The target is a nucleotide-binding universal stress protein of the UspA family, from Hyphomicrobiales. Its site is the exposed edge of a β-strand, flanked by helices and a loop, and a 67-residue minibinder pairs its own first strand with that edge.

Target sequence: MVSRILLPIDLDHIASWKKSVTTAIELTRLYDAELVVLSVFPQMEADFSQFPTHHLPAVEVFRREYLPEDIRSRAIYRSGTVARGIRAAINQEQIDLVVMASHNPNLGDYVMGSNAANVVLHSPCSVLVVR

Starting binder sequence: SIEAAKRMINTLYERLGPELPAGDEDPDPNKVRLYLQIPVGGFSYVFALNKKGEIKTRKFTPAEFAQ

This is the structural model for those sequences.
């Protein structure tokens, strides 16, 4: 049973997140779940902001513009590494499934990049990776 | 469960079709377009779907991910 789906996105790389967004929407409908959109920002970007700060508005704009109104969704953000941000969200938001993209083009059929492998190895929930 | 994971992947393939939209830069139909990992019994099971709709399954130990 899947009740809550985490969708990490990279707001700076439009092409990479489009595949995972479509898949996450279809799964949210299939299970009548809630879709939690997550953006993870590097700590260095947080340190350069005059306001430490308002990454949530950018993720919320994405949510409102790209996700259908017929699904339940909300936006959150974390700073740090992608893997740590995802793990924190899994625990804090009680996520059942993560839908994420992979940018490692040289992976074999079953080999994952270090960020995805880190999430998968210690994740208490299932992870779906879209290439 | 393993059966539930396979059902999810097959449903996604049916709904999204065998040809996903642009953004997949690799034209090789045998390349993995998505994979699902689930934790079962202290192992990670990975179900990989290629562009032809074939699902391949591999079991990973924690040690295989520690390297």
């Amino acid at each position: 049973m899947v009740s809550r789906i985490l969708l990490p996105i990279d707001l700076d790389h439009i092409a990479s997140w489009k595949k995972s967004v479509t898949t996450a929407i279809e799964l949210t409908r299939l299970y009548d779940a809630e879709l939690v959109v997550l953006s993870v920002f590097p700590q260095m970007e947080a340190d350069f902001s005059q306001f430490p700060t308002h990454h949530l508005p950018a993720v919320e704009v994405f949510r409102r513009e790209y996700l259908p109104e017929d699904i339940r969704s909300r936006a959150i953000y974390r700073s740090g590494t992608v893997a740590r941000g995802i793990r924190a969200a899994i625990n804090q938001e009680q996520i059942d499934l993560v839908v994420m993209a992979s940018h490692n083009p040289n992976l074999g059929d079953y080999v994952m990049g270090s960020n995805a492998a880190n999430v998968v190895l210690h994740s208490p929930c299932s992870v779906l990776v879209v290439r | 469960s393993i059966e539930a994971a396979k059902r999810m992947i097959n449903t996604l393939y049916e709904r999204l079709g065998p040809e996903l939209p642009a953004g997949d830069e690799d034209p090789d139909p045998n390349k993995v377009r998505l994979y699902l990992q689930i934790p079962v019994g202290g192992f990670s099971y990975v179900f990989a779907l290629n562009k032809k709709g074939e699902i391949k399954t591999r079991k990973f130990t924690p040690a295989e991910f520690a390297q």

All structures and binding effects described here are computed, and none comes from an experiment. Each mutant is compared with the reference, meaning the best design up to that point, and swaps always refer to binder residues.

P39→K/S44→I is expected to be a much stronger binder than the starting design. On the binder's first strand, P39 only rests against target C125, whereas lysine hydrogen-bonds to the backbone of target V120, L121 and S123. A target helix ends here, and its free carbonyls probably suit a positively charged donor. On the second strand, S44 hardly reaches target V120, while isoleucine packs against V120 and L121. This comparison cannot divide the credit, and both swaps enter the reference.

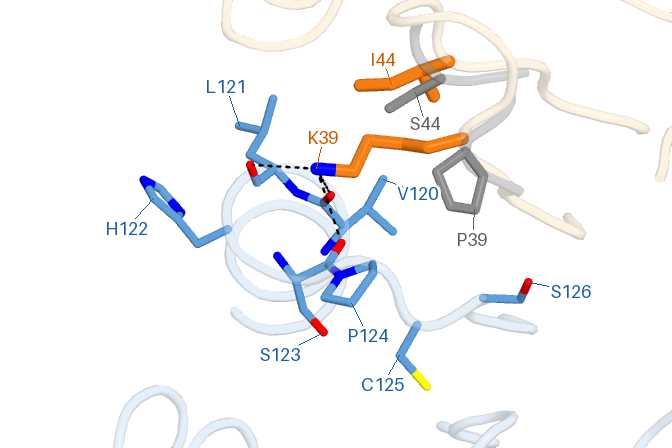
P39→K/S44→I beside target V120, L121, S123 and C125, with old side chains in gray, new ones in orange and target residues in blue. Each close-up shows one of several predicted models, with close polar atoms joined by dashes; the text follows the consensus of the predictions, so the two can differ.

Y35→F is predicted to be neutral. This first-strand position keeps its backbone pairing with target V129 and its packing against V129 and R131. Removing the hydroxyl costs a hydrogen bond to R131, which new contact with target Y110 may offset. The reference keeps tyrosine.

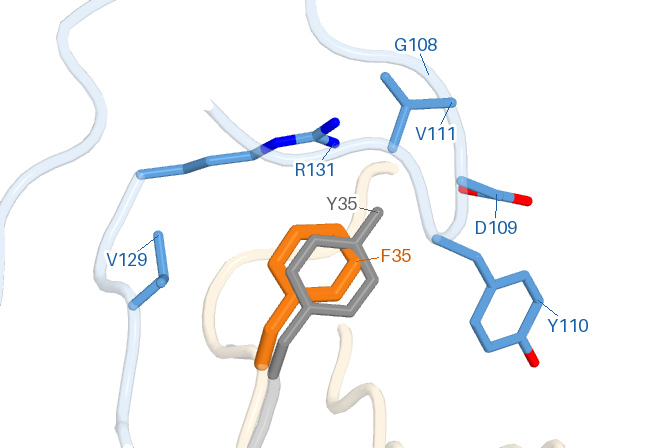
Y35→F with target Y110, V129 and R131.

With K39→A, the design is far less likely to bind, by the model. Alanine cannot hydrogen-bond to the end of the target helix and makes no lasting contact, and binder L34 also loses touch with target V130. Since I44 is still present, this mutant shows that the lysine matters in its own right, and K39 stays.

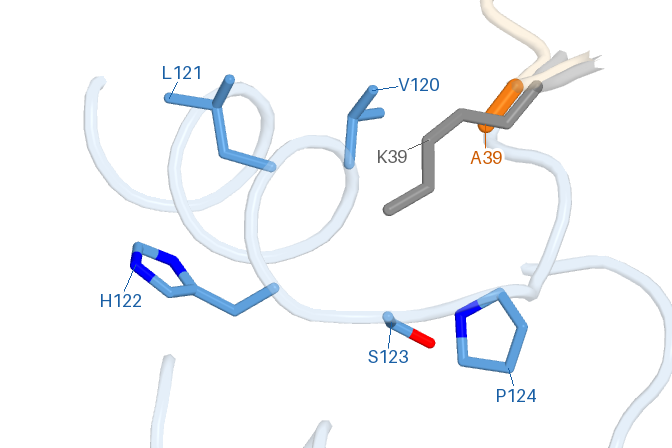
K39→A with target V120, L121 and S123.

M8→I is inferior by the score and is dropped. From the binder's first helix, methionine extends into a hydrophobic patch formed by target L27, Y31 and L97. Isoleucine reaches only Y31, suggesting that a shorter, β-branched side chain cannot fill this space despite being nonpolar.

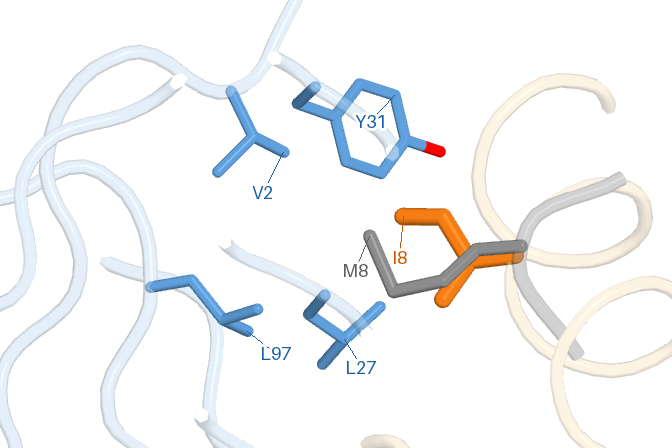
M8→I with target L27, Y31 and L97.

L16→H/I44→W is predicted to be strongly deleterious. In the reference, binder L16 lies against target T23 and E26, and binder I44 against target V120 and L121. The mutant cannot be placed reliably on the target, so there are no new contacts to interpret. Histidine may be too polar or tryptophan too bulky, but neither can be singled out, and neither is kept.

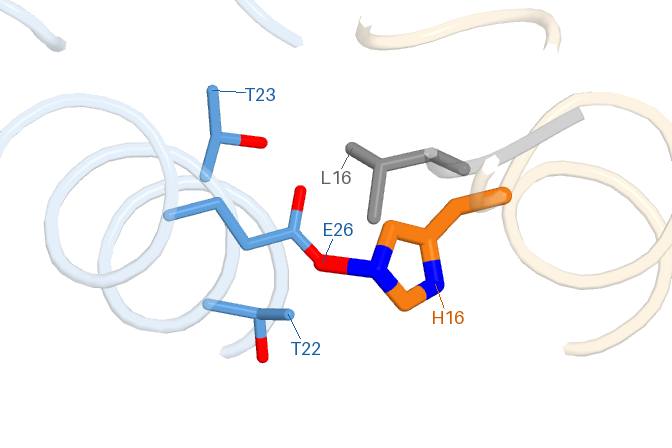
L16→H with target T22, T23 and E26.

A much weaker binder is expected from M8→T/K39→L, which also has no dependable bound arrangement. Threonine is probably too short for methionine's hydrophobic patch, and the leucine side chain cannot donate lysine's hydrogen bonds. Both ideas agree with the single swaps at these positions, though the share of each is unknown. The reference is unchanged.

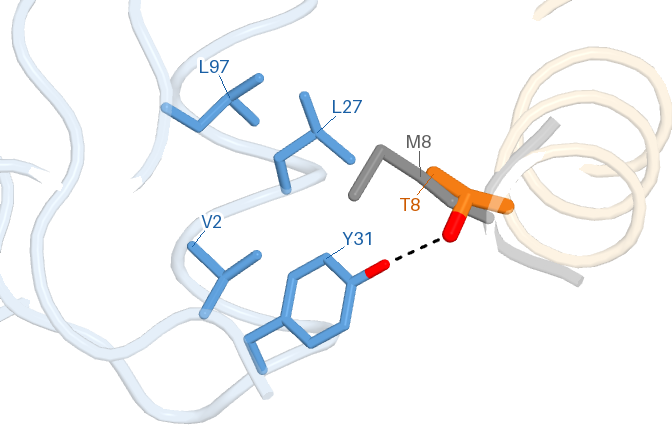
M8→T with target L27, Y31 and L97.

Q37→A is superior by the score and becomes the reference. Both residues pair through the backbone with target V127 and pack against V120, so the local contacts do not explain the gain. Elsewhere, binder Y35 gains a hydrogen bond to the backbone of target Y110, and binder K39 and A66 meet target L121, while binder L34 leaves target V130. A small side chain here may let the surrounding surfaces settle closer.

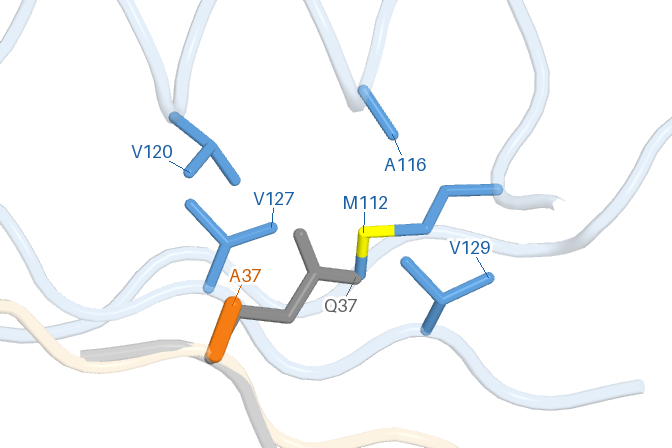
Q37→A with target M112, V120 and V127.

K56→R leaves the design about as likely to bind, by the model, and is not adopted. Lysine on the binder's third strand only grazes target Y110, and arginine finds no stable partner. Binder Y35 picks up contact with target M112, but exchanging positive residues at the rim appears to matter little.

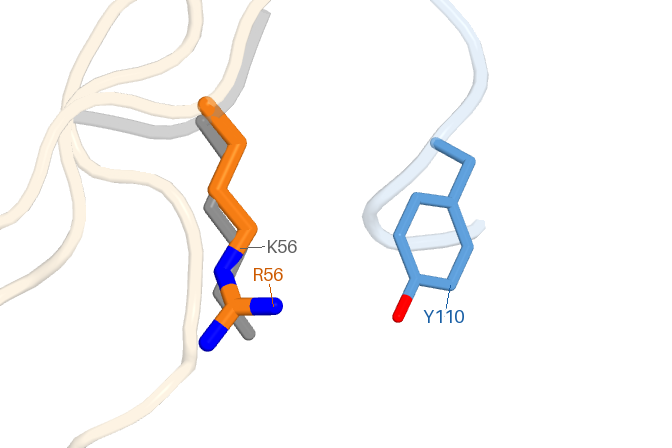
K56→R with target Y110.

R33→Y comes out level by the score, so the reference keeps arginine. Either residue hydrogen-bonds to target R131 through the backbone, which needs no particular side chain. Elsewhere, binder L20 replaces P21 against target K19, P21 leaves target V130, and binder Y35 meets target M112, with no net effect.

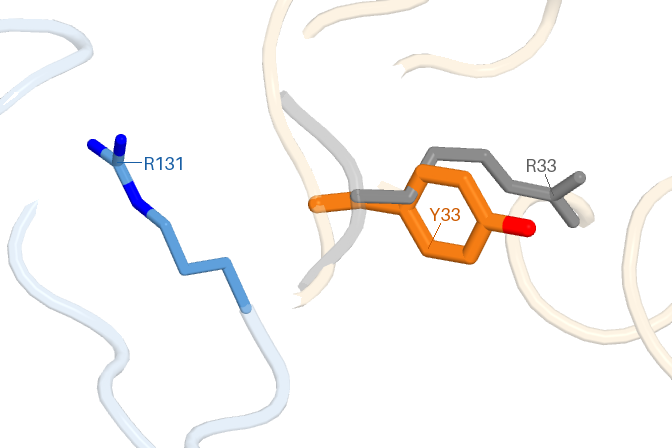
R33→Y with target R131.

Y35→L is predicted to be beneficial and is carried forward. Tyrosine hydrogen-bonds to target R131 and to the backbone of G108 and Y110, and it packs broadly over that region. Leucine gives up those bonds, keeps the pairing with target V129 and sits against Y110 and M112, while binder L34 regains target V130. Because phenylalanine brought no gain in the earlier reference, an aliphatic side chain seems to fit this loop better than a ring does.

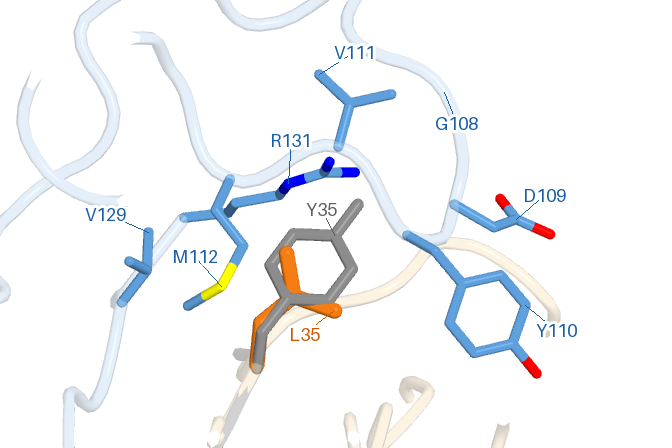
Y35→L with target Y110, M112, V129 and R131.

P21→M/R33→I is more likely to bind, by the model, and both swaps join the reference. Their own contacts hardly change: position 21, at the end of the first helix, still brushes target K19, and position 33 keeps its backbone bond to target R131. However, the backbones of binder L20 and A22 now hydrogen-bond to K19, and binder V32 packs against R131. Replacing proline may let the helix end adjust, and isoleucine may steady the strand, but neither effect is isolated.

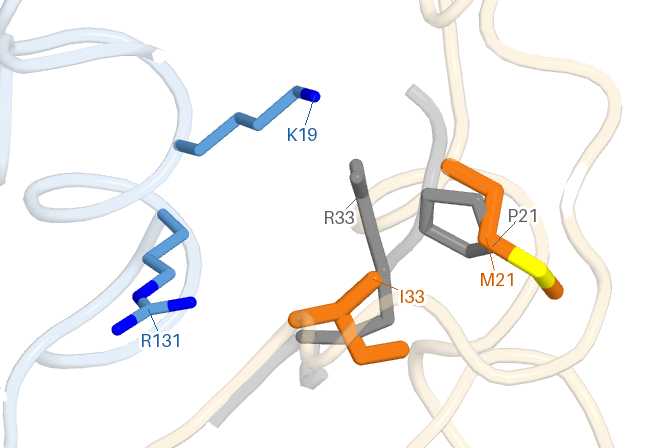
P21→M/R33→I with target K19 and R131.

The prediction for R58→K is neutral, and arginine is retained. Both side chains reach from the third strand to lie against target Y110. Their long hydrocarbon stems probably supply this contact, whichever charged group is at the tip.

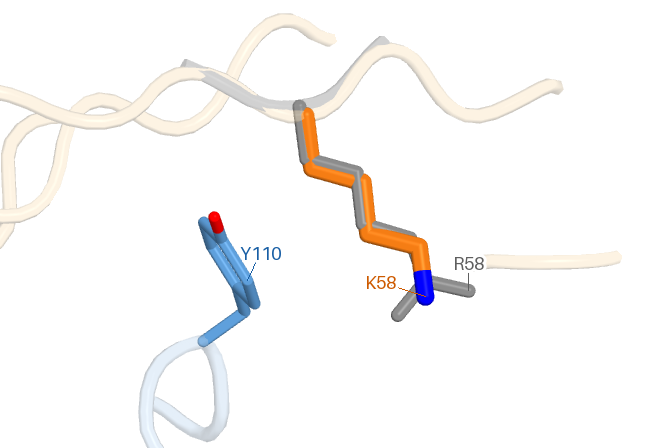
R58→K with target Y110.

V32→I is expected to bind about as strongly as the reference and is set aside. In the loop before the first strand, valine touches target D109 and R131, whereas isoleucine touches only D109. The extra carbon brings no evident benefit, and the contact with R131 appears dispensable.

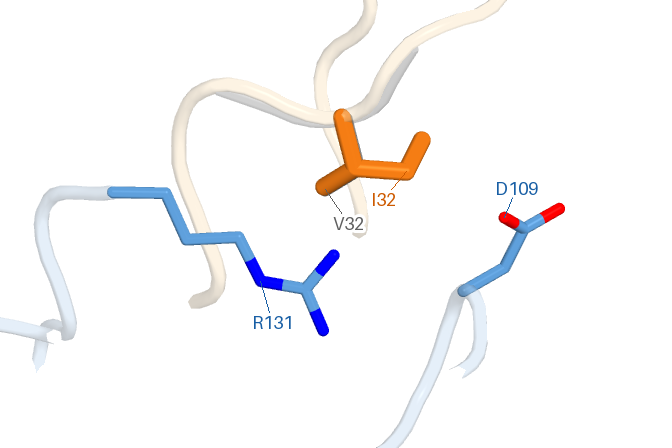
V32→I with target D109 and R131.

M8→F/L12→N is predicted to be deleterious and is not kept. Phenylalanine retains methionine's contacts with target L27, Y31 and L97 and adds L128. One helical turn away, asparagine only skims target T23, L27 and L128, where leucine packed against T23 and L27. Binder T11 and L16 also lose target L30 and T22, respectively. A polar residue on this hydrophobic face is a plausible cause, but the bulky ring could also be displacing the helix.

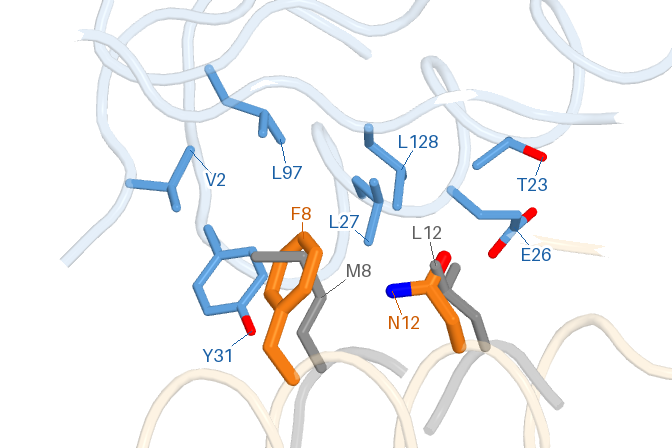
M8→F/L12→N with target T23, L27, Y31, L97 and L128.

By the score, K39→H/R58→M is on a par with the reference, which stays as it is. Histidine keeps hydrogen bonds to the backbone of target V120 and S123, loses the bond to L121, and packs against V120 and P124. Methionine lies on target Y110 as arginine did. Unless the swaps offset each other, this suggests that position 39 needs a hydrogen-bond donor more than lysine specifically, and that position 58 needs no charge.

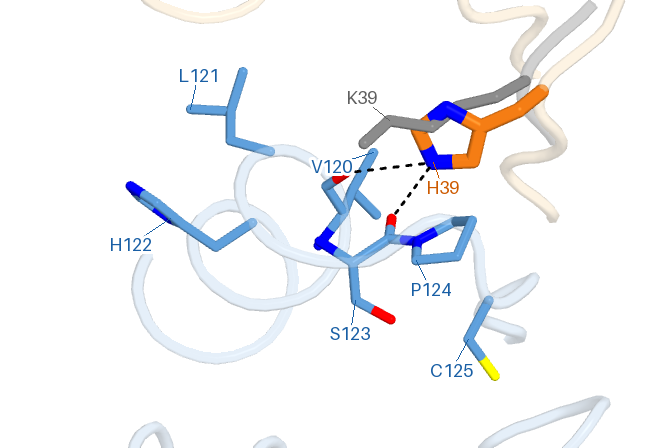
K39→H with target V120, L121, S123 and P124.

L35→M is neither more nor less likely to bind, by the model, so leucine remains. Methionine preserves the backbone pairing and the contacts with target Y110 and M112, and also packs against V111, V129 and R131. The wider reach earns nothing, which fits the idea that either aliphatic side chain serves this spot adequately.

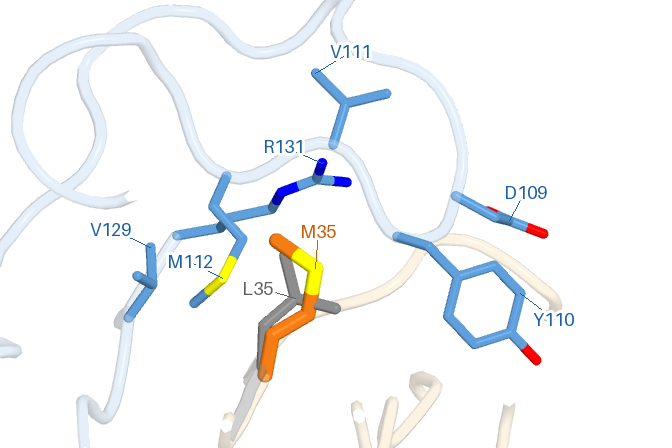
L35→M with target Y110, V111, M112, V129 and R131.

The best design of the series carries P21→M/R33→I/Y35→L/Q37→A/P39→K/S44→I. It is expected to be a much stronger binder than the starting design, and its interface is predicted with confidence.

Final binder sequence: SIEAAKRMINTLYERLGPELMAGDEDPDPNKVILLLAIKVGGFIYVFALNKKGEIKTRKFTPAEFAQ

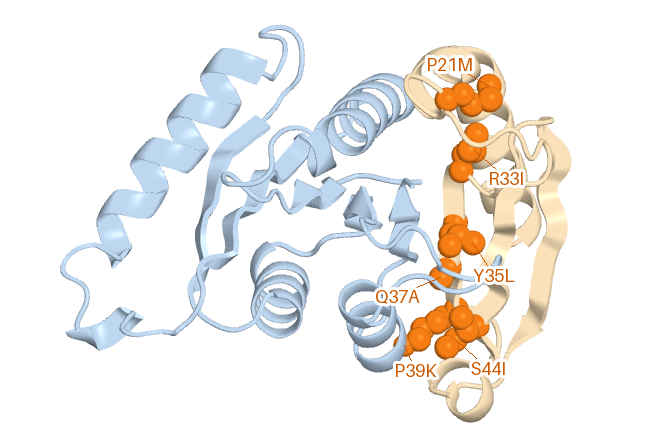
The whole final complex, with the target in pale blue, the binder in pale orange and side chains that differ from the start as orange spheres.

For this target, the predictions favor a binder strand whose positions 33, 35 and 37 pair through the backbone with target R131, V129 and V127. Along that strand, they prefer leucine or methionine to an aromatic ring at 35, and alanine to glutamine at 37. At 39 they favor a donor that reaches the backbone at the end of the target helix, with lysine the best supported and histidine a likely alternative.

Hydrophobic packing flanks the strand. On one side, the long M8 of the binder fills the patch at target L27, Y31 and L97, with binder L12 and L16 continuing along the target helix. On the other, binder I44 and F65 cover the area around target V120. Binder positions 32, 56 and 58 tolerate the swaps tried. The predictions argue against removing the donor at 39 or placing a short, branched residue at 8. Less certainly, because these were seen only in paired swaps, they also disfavor polar residues at 12 or 16 and large rings at 8 or 44.